Side-chain preferences of an antibody Fv against the Arabidopsis PDK1 PH domain

The binder covers a surface of strand, helix and adjoining loops on the PH domain of 3-phosphoinositide-dependent protein kinase 1 (PDK1) from Arabidopsis thaliana. All structures and binding outcomes here are computer predictions, not measurements. Residues are numbered sequentially along each chain.

Target: FDSRWQQFLEPGESVLMISAVKKLQKITSKKVQLILTNKPKLIYVDPSKLVVKGNIIWSDNSNDLNVVVTSPSHFKICTPKKVLSFEDAKQRASVWKKAIETLQNR

Starting design: VH: EVQLVQSGAEVKKPGSSVKVSCKASGGNFLFYGFSWVRQAPGQGLEWMGGIFPIGLGTNYAQKFQGRVTITADESTSTAYMELSSLRSEDTAVYYCAREDVFTHLADSWGQGTLVTVSS VL: NFMLTQPHSVSESPGKTVTISCTRSSGSITSSYIYWYQQRPGSAPTTVIYRNNKRPSGVPDRFSGSIDSSSNSASLTISGLKTEDEADYYCQSFDRSSNEWVFGGGTKLTVL

Predicted structure:
């Protein structure tokens, strides 16, 4: 992956999964970089401004995240406070679900 | 005990490709990363790239970008490295290493696969 | 991009202590963790130190790792040298500017 994303990572933090995705809103969508790391950390970044737009931090024992696959390309990340909807055009929705849940349930 | 078993030695002609497999037994395949490291005869270790099967994230050394492809198959617990456009200087022993996803501790290495590139 | 420079060879007598250096050419040695590998002739490498100074299970405590910020270097120290310690040793670190792991050139340890 592009070394520009290292600025959002700590020393020793590795990227486990990264994709350019659409973050879906009611009327519009925004292109973001969705990044999963081994901290664990899940962030989405504005790729043009290079700023973190959202950050989800959870412990190894957290059950606060629920990932719902709605099609091969579409998935939702449900937290106690909100629901985030994404489209991965490479049709990797199930890969996102498995990666996030594997880290959550370890 | 975890074992990494690599595919057998290969003799290749310049311009061809090689694909080396690395089958992991034991442990949870998704809690590890896999690196590919090569060593030319009488030379040091050279990192080629790696993969995290949990999200299929790959990372390649700049020297090999465009020639190397690293993949993983969870159903067979196997990592693969494919090197294309082979040259004589690609003659080396190719190792896979299994690494803890959180610490990068390499706790197992494959036996090595000799790839010889000659006319 | 940086290089990791190691001495080509070191030698020392059994029972003594040896230190193998690993000097980073640009940027700080503290920017990333240092890893150390042992490779005996004809064998695959094994890890003797991870994350600067930690030992994997099964590695004797006579192996230790350290960082020296002032010389921009890491060191592997082996005390109580044994003949089975005769091997090649490599340091490794991550280059965040290029997203790649970098090995040092390797050091041949001879136990006389």

At the outset, heavy I54 lies against target L16, A99, T102 and L103, and heavy F102 against target N38, L103 and R106. CDR-L3 forms hydrogen bonds near the target's N-terminus. Each variant is made from and compared with the working design, the best ranked so far.

(1) The edits are T to L at heavy position 58, F to R at light position 94 and R to Q at light position 96. The predicted verdict on binding is steady. In CDR-L3, light Q96 exchanges the arginine's hydrogen bonds to the backbone of target Q6 and L9 for bonding to that of E10. Light R94 bonds to target E13 and S14, where phenylalanine only grazed Q6, and heavy L58 makes no lasting contact. Light S97 and N99 lose bonds to target S3 and F1, so gains may offset losses. The edits are not kept.

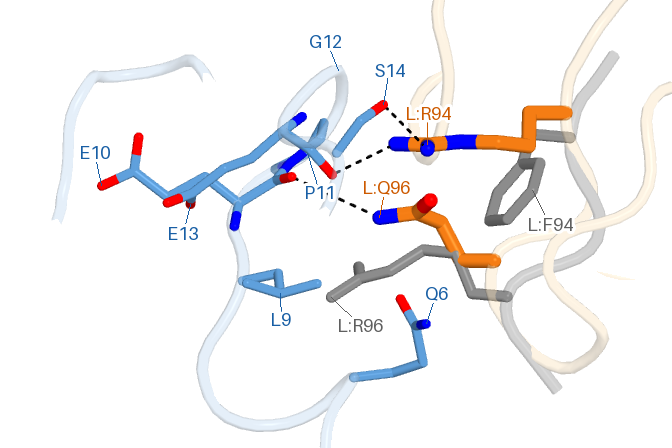
Light R to Q at 96 and F to R at 94 near target Q6, E10 and S14, with old side chains gray, new ones orange and target residues blue. The close-ups each come from a single predicted structure, whose polar contacts are dashed; the text counts only contacts that most of the models share.

(2) The heavy chain takes F to L at position 31, P to A at 53 and L to M at 105. The bottom line is improved predicted binding. Heavy L31 in CDR-H1 keeps target T102 but loses R106, while the other edited positions have no stable contact before or after. Elsewhere, heavy T58 and N59 gain hydrogen bonds to target F1, and heavy H104 to target S14, as heavy G57 loses its bond to target L16. No single edit can be credited, and all three enter the working design.

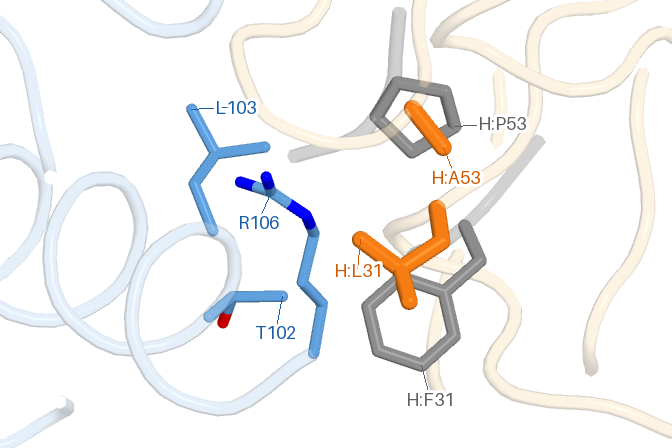
Heavy F to L at 31 and P to A at 53, with target T102, L103 and R106.

(3) F to L at heavy position 102 is expected to weaken binding greatly. This CDR-H3 residue still meets target N38 and R106 but no longer L103. The aromatic ring probably spans a surface that the smaller leucine cannot cover. Phenylalanine stays.

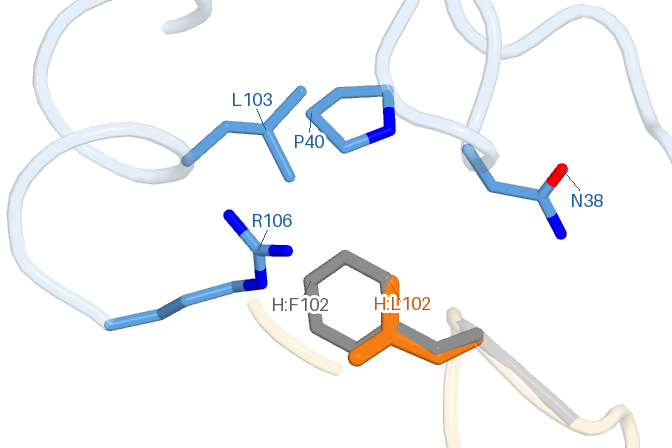
Heavy F to L at 102, with target N38, L103 and R106.

(4) Assuming the binder acquires F to Y at light position 94, the modelled complex is less stable. Either ring only brushes target Q6, but hydrogen bonds from heavy T58 to target F1 and heavy H104 to target S14 disappear. The added hydroxyl may act indirectly, by shifting neighbouring loops. The edit is dropped.

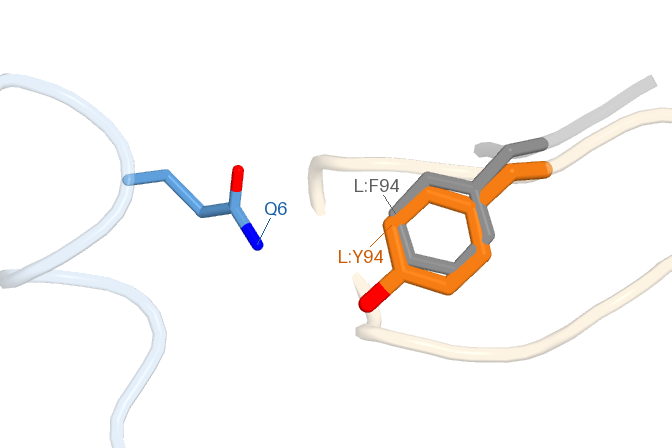
Light F to Y at 94, with target Q6.

(5) Bearing I to E at heavy position 54, the binder is predicted to bind far less strongly. The CDR-H2 isoleucine rests among target L16, A99, T102 and L103, whereas the glutamate variant cannot be placed reliably. Its contacts are thus unknown, though burying a charge in this largely nonpolar patch is likely to be costly. Isoleucine is retained.

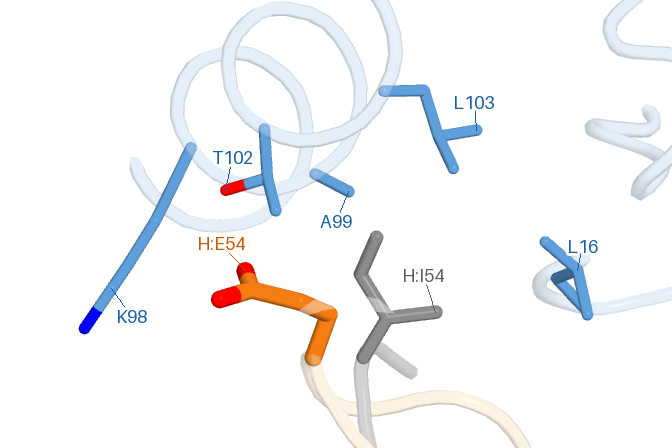
Heavy I to E at 54, laid onto the working design's pose, with target L16, A99, T102 and L103.

(6) For A to P at heavy position 53, the computed binding verdict is improved. Neither residue touches the target consistently, so contacts do not explain the result. Proline restricts the backbone and may steady CDR-H2 between heavy F52 and I54. This return to the starting residue is carried forward, and it suggests that variant 2 owes its advantage to one or both of its other edits.

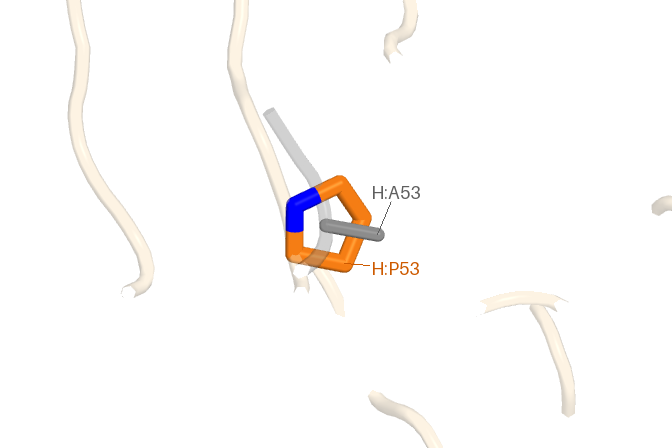
Heavy A to P at 53, with no target residue near enough to draw.

(7) The bottom line on L to W at heavy position 30 is much poorer predicted binding. Leucine in CDR-H1 lies against target K98 and T102, while tryptophan keeps only K98. The salt bridge from heavy framework E74 to target K98 also goes, as does the bond from heavy N59 to target F1. The bulky indole plausibly disturbs the fit along the helix, and leucine stays.

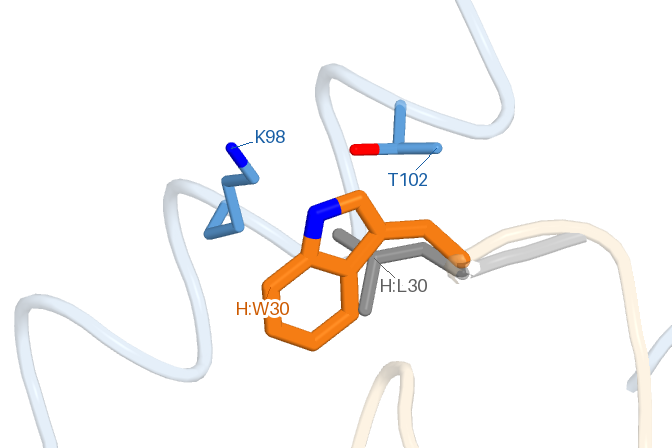
Heavy L to W at 30, with target K98 and T102.

(8) H to N at heavy position 104 is expected to leave binding about as it is. Asparagine in CDR-H3 preserves the hydrogen bond to target S14 but not that to the G12 backbone. A new bond from the heavy F102 backbone to target N38 may compensate. The working design keeps histidine.

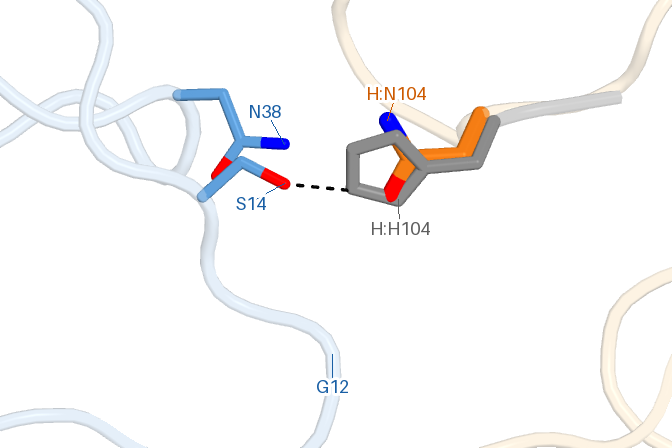
Heavy H to N at 104, with target G12, S14 and N38.

(9) If the binder acquires R to T at light position 96, the complex is predicted to be about as stable as before. Threonine still rests on target Q6 but gives up the hydrogen bonds to Q6 and L9. These apparently add little, perhaps because water satisfies the same groups. The edit is not adopted.

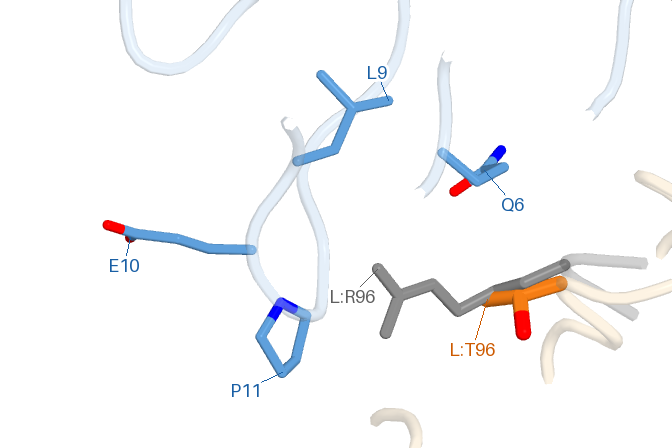
Light R to T at 96, with target Q6, L9, E10 and P11.

(10) With I to V at heavy position 54, the modelled binder holds the target less strongly. Valine maintains contact with target L16, A99 and T102 but falls short of L103, and a regained backbone bond between heavy G57 and target L16 does not appear to compensate. Together with variant 5, this suggests that the site needs reach as well as nonpolar character. Isoleucine remains.

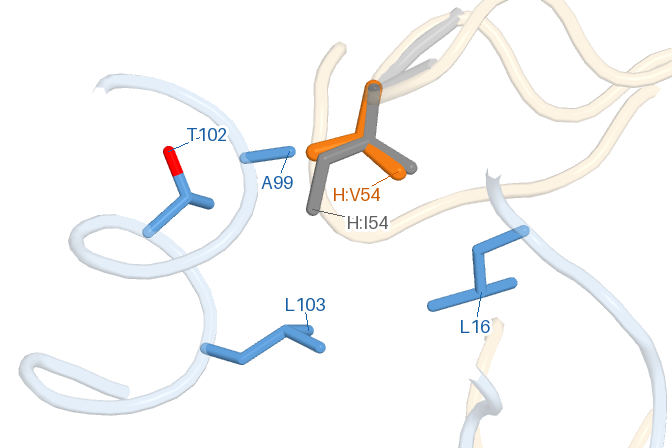
Heavy I to V at 54, with target L16, A99, T102 and L103.

(11) This variant combines G to W at heavy position 55, V to W at heavy position 101 and S to L at light position 97. The predicted verdict is greatly worsened binding. Beforehand, heavy G55 skims target L16 and M17, heavy V101 meets target L16 and N38, and light S97 bonds to target S3. Afterwards, no dependable arrangement of the complex emerges. Crowding by the tryptophans is plausible, but no edit is isolated and none is kept.

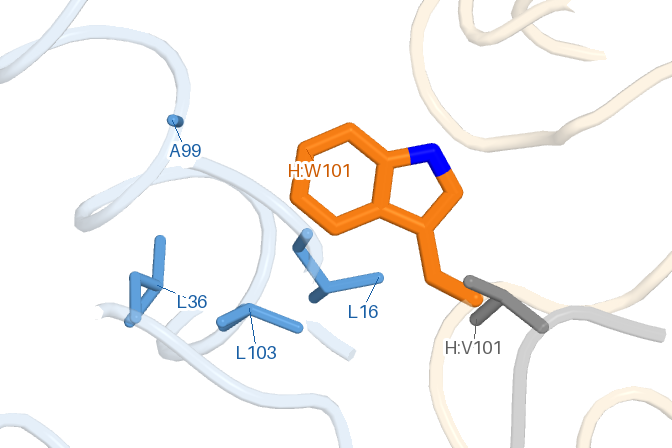
Heavy V to W at 101, with target L16, L36, A99 and L103.

(12) For S to L at light position 31, the upshot is essentially unaffected binding in the prediction. Both side chains merely graze target P11 from CDR-L1, so the added nonpolar surface probably finds little to cover. Serine stays.

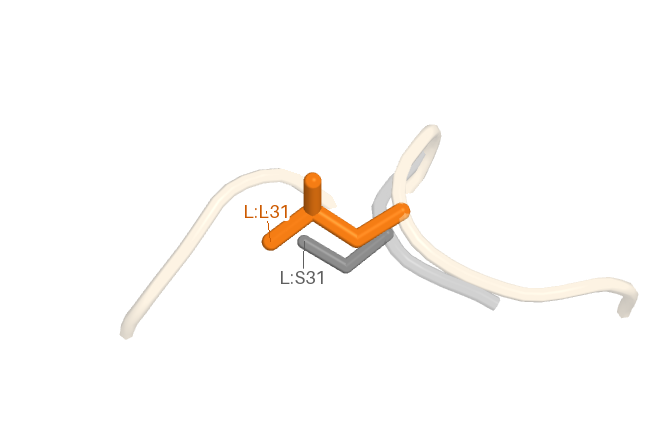
Light S to L at 31, with no target residue near enough to draw.

(13) G to L at heavy position 57 is expected to improve binding. Glycine in CDR-H2 hardly reaches target F1 and L16, whereas leucine settles against F1, V15 and L16. This extended hydrophobic contact seems to outweigh hydrogen bonds lost by heavy N59, heavy H104 and light R96, perhaps helped by a new bond from the heavy F102 backbone to target N38. The edit joins the working design.

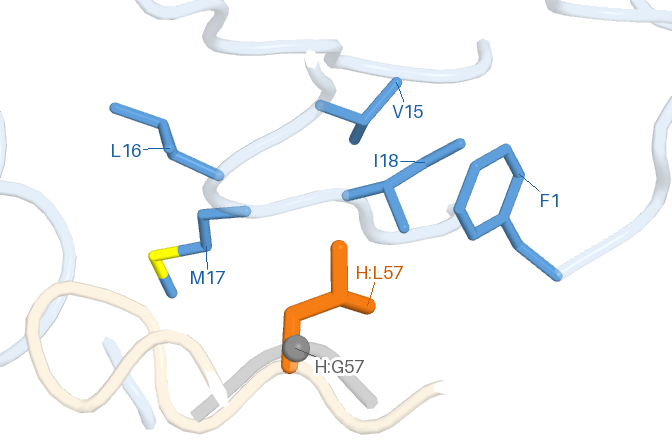
Heavy G to L at 57, with target F1, V15, L16 and M17.

(14) Assuming R to S at light position 96, the computed stability of the complex is about the same. Like threonine, serine keeps contact with target Q6 without bonding to the backbone of Q6 or L9, while light Y33 gains contact with target P11. Arginine again looks dispensable, although the working design retains it.

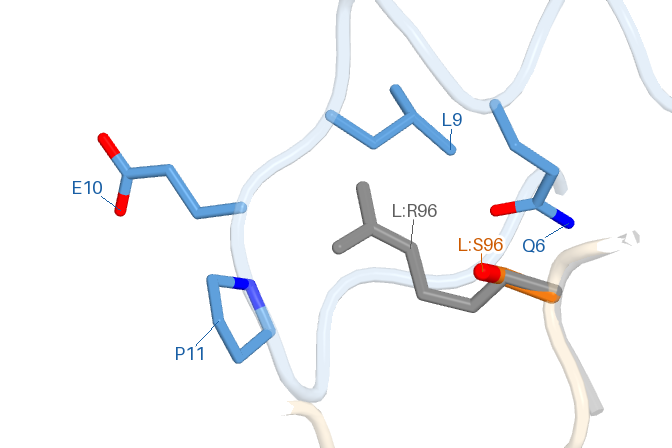
Light R to S at 96, with target Q6, L9, E10 and P11.

(15) Bearing F to V at heavy position 52, V to A at heavy position 101 and S to K at light position 98, the binder is predicted to bind less strongly. Heavy V52 keeps target L16 but loses S14. Heavy A101 keeps its backbone bond to target N38 but loses L16, and light K98 gives up a marginal contact with target S3. Thinner packing is a reasonable explanation, though the edits cannot be separated. All are set aside.

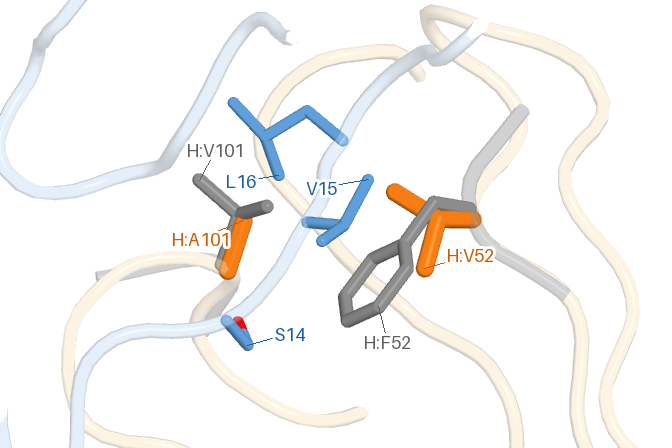
Heavy F to V at 52 and V to A at 101, with target S14, V15 and L16.

(16) The light chain takes R to Y at position 96, S to Y at 97 and N to S at 99. The verdict on modelled binding is steady. Light Y96 leaves target Q6 to lie on L9 and P11, bonding to the backbone of E10, G12 and E13. Light Y97 loses the bond to target S3, and light S99 retains only that to target Q6. CDR-L3 appears to trade one set of contacts for a comparable one, and the working design stands.

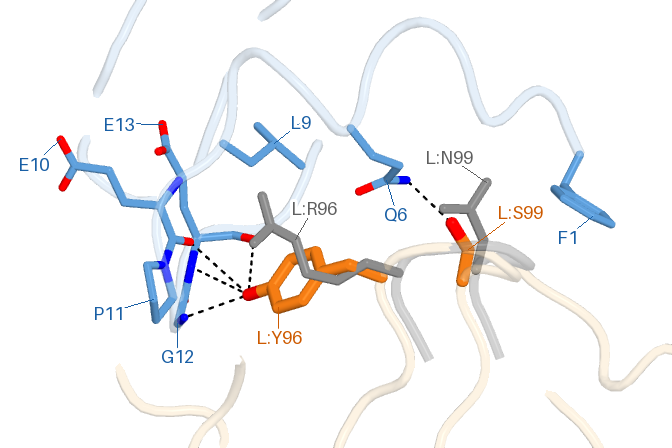
Light R to Y at 96 and N to S at 99, with target F1, Q6, L9 and P11.

The best design overall is variant 13, whose predicted binding ranks far above the start and whose interface is modelled with confidence. It differs from the start only in the heavy chain, by F to L at position 31, G to L at 57 and L to M at 105.

Final design: VH: EVQLVQSGAEVKKPGSSVKVSCKASGGNFLLYGFSWVRQAPGQGLEWMGGIFPIGLLTNYAQKFQGRVTITADESTSTAYMELSSLRSEDTAVYYCAREDVFTHMADSWGQGTLVTVSS VL: NFMLTQPHSVSESPGKTVTISCTRSSGSITSSYIYWYQQRPGSAPTTVIYRNNKRPSGVPDRFSGSIDSSSNSASLTISGLKTEDEADYYCQSFDRSSNEWVFGGGTKLTVL

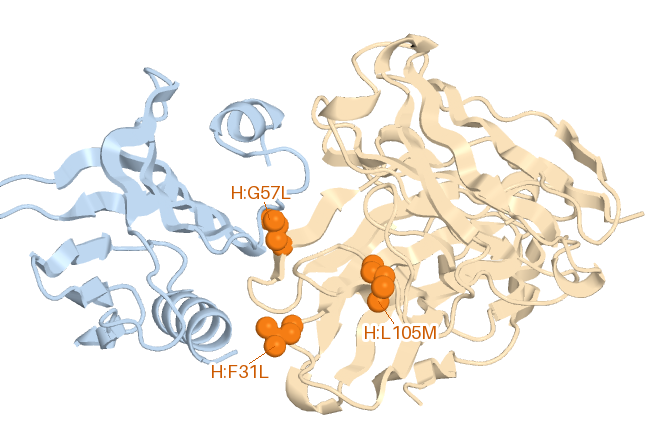
The whole final complex, with the target pale blue, the binder pale orange and side chains that differ from the start as orange spheres.

The predictions favor a binder whose heavy chain fits nonpolar side chains closely around target L16 and L103. They prefer isoleucine at heavy 54, an aromatic phenylalanine at heavy 102 and leucine at heavy 57, with proline at heavy 53 as a likely support. Beside the target helix, they favor leucine at heavy 30, which leaves the salt bridge from heavy E74 to target K98 intact. Heavy L31, M105, F52 and V101 are supported only by combined edits. Light 96 accepts varied side chains, and light 31 and heavy 104 tolerate the replacements tried. The predictions disfavor a negative charge or shorter side chain at heavy 54, leucine at heavy 102, tryptophan at heavy 30, tyrosine at light 94 and, less certainly, added bulk at heavy 55 and 101.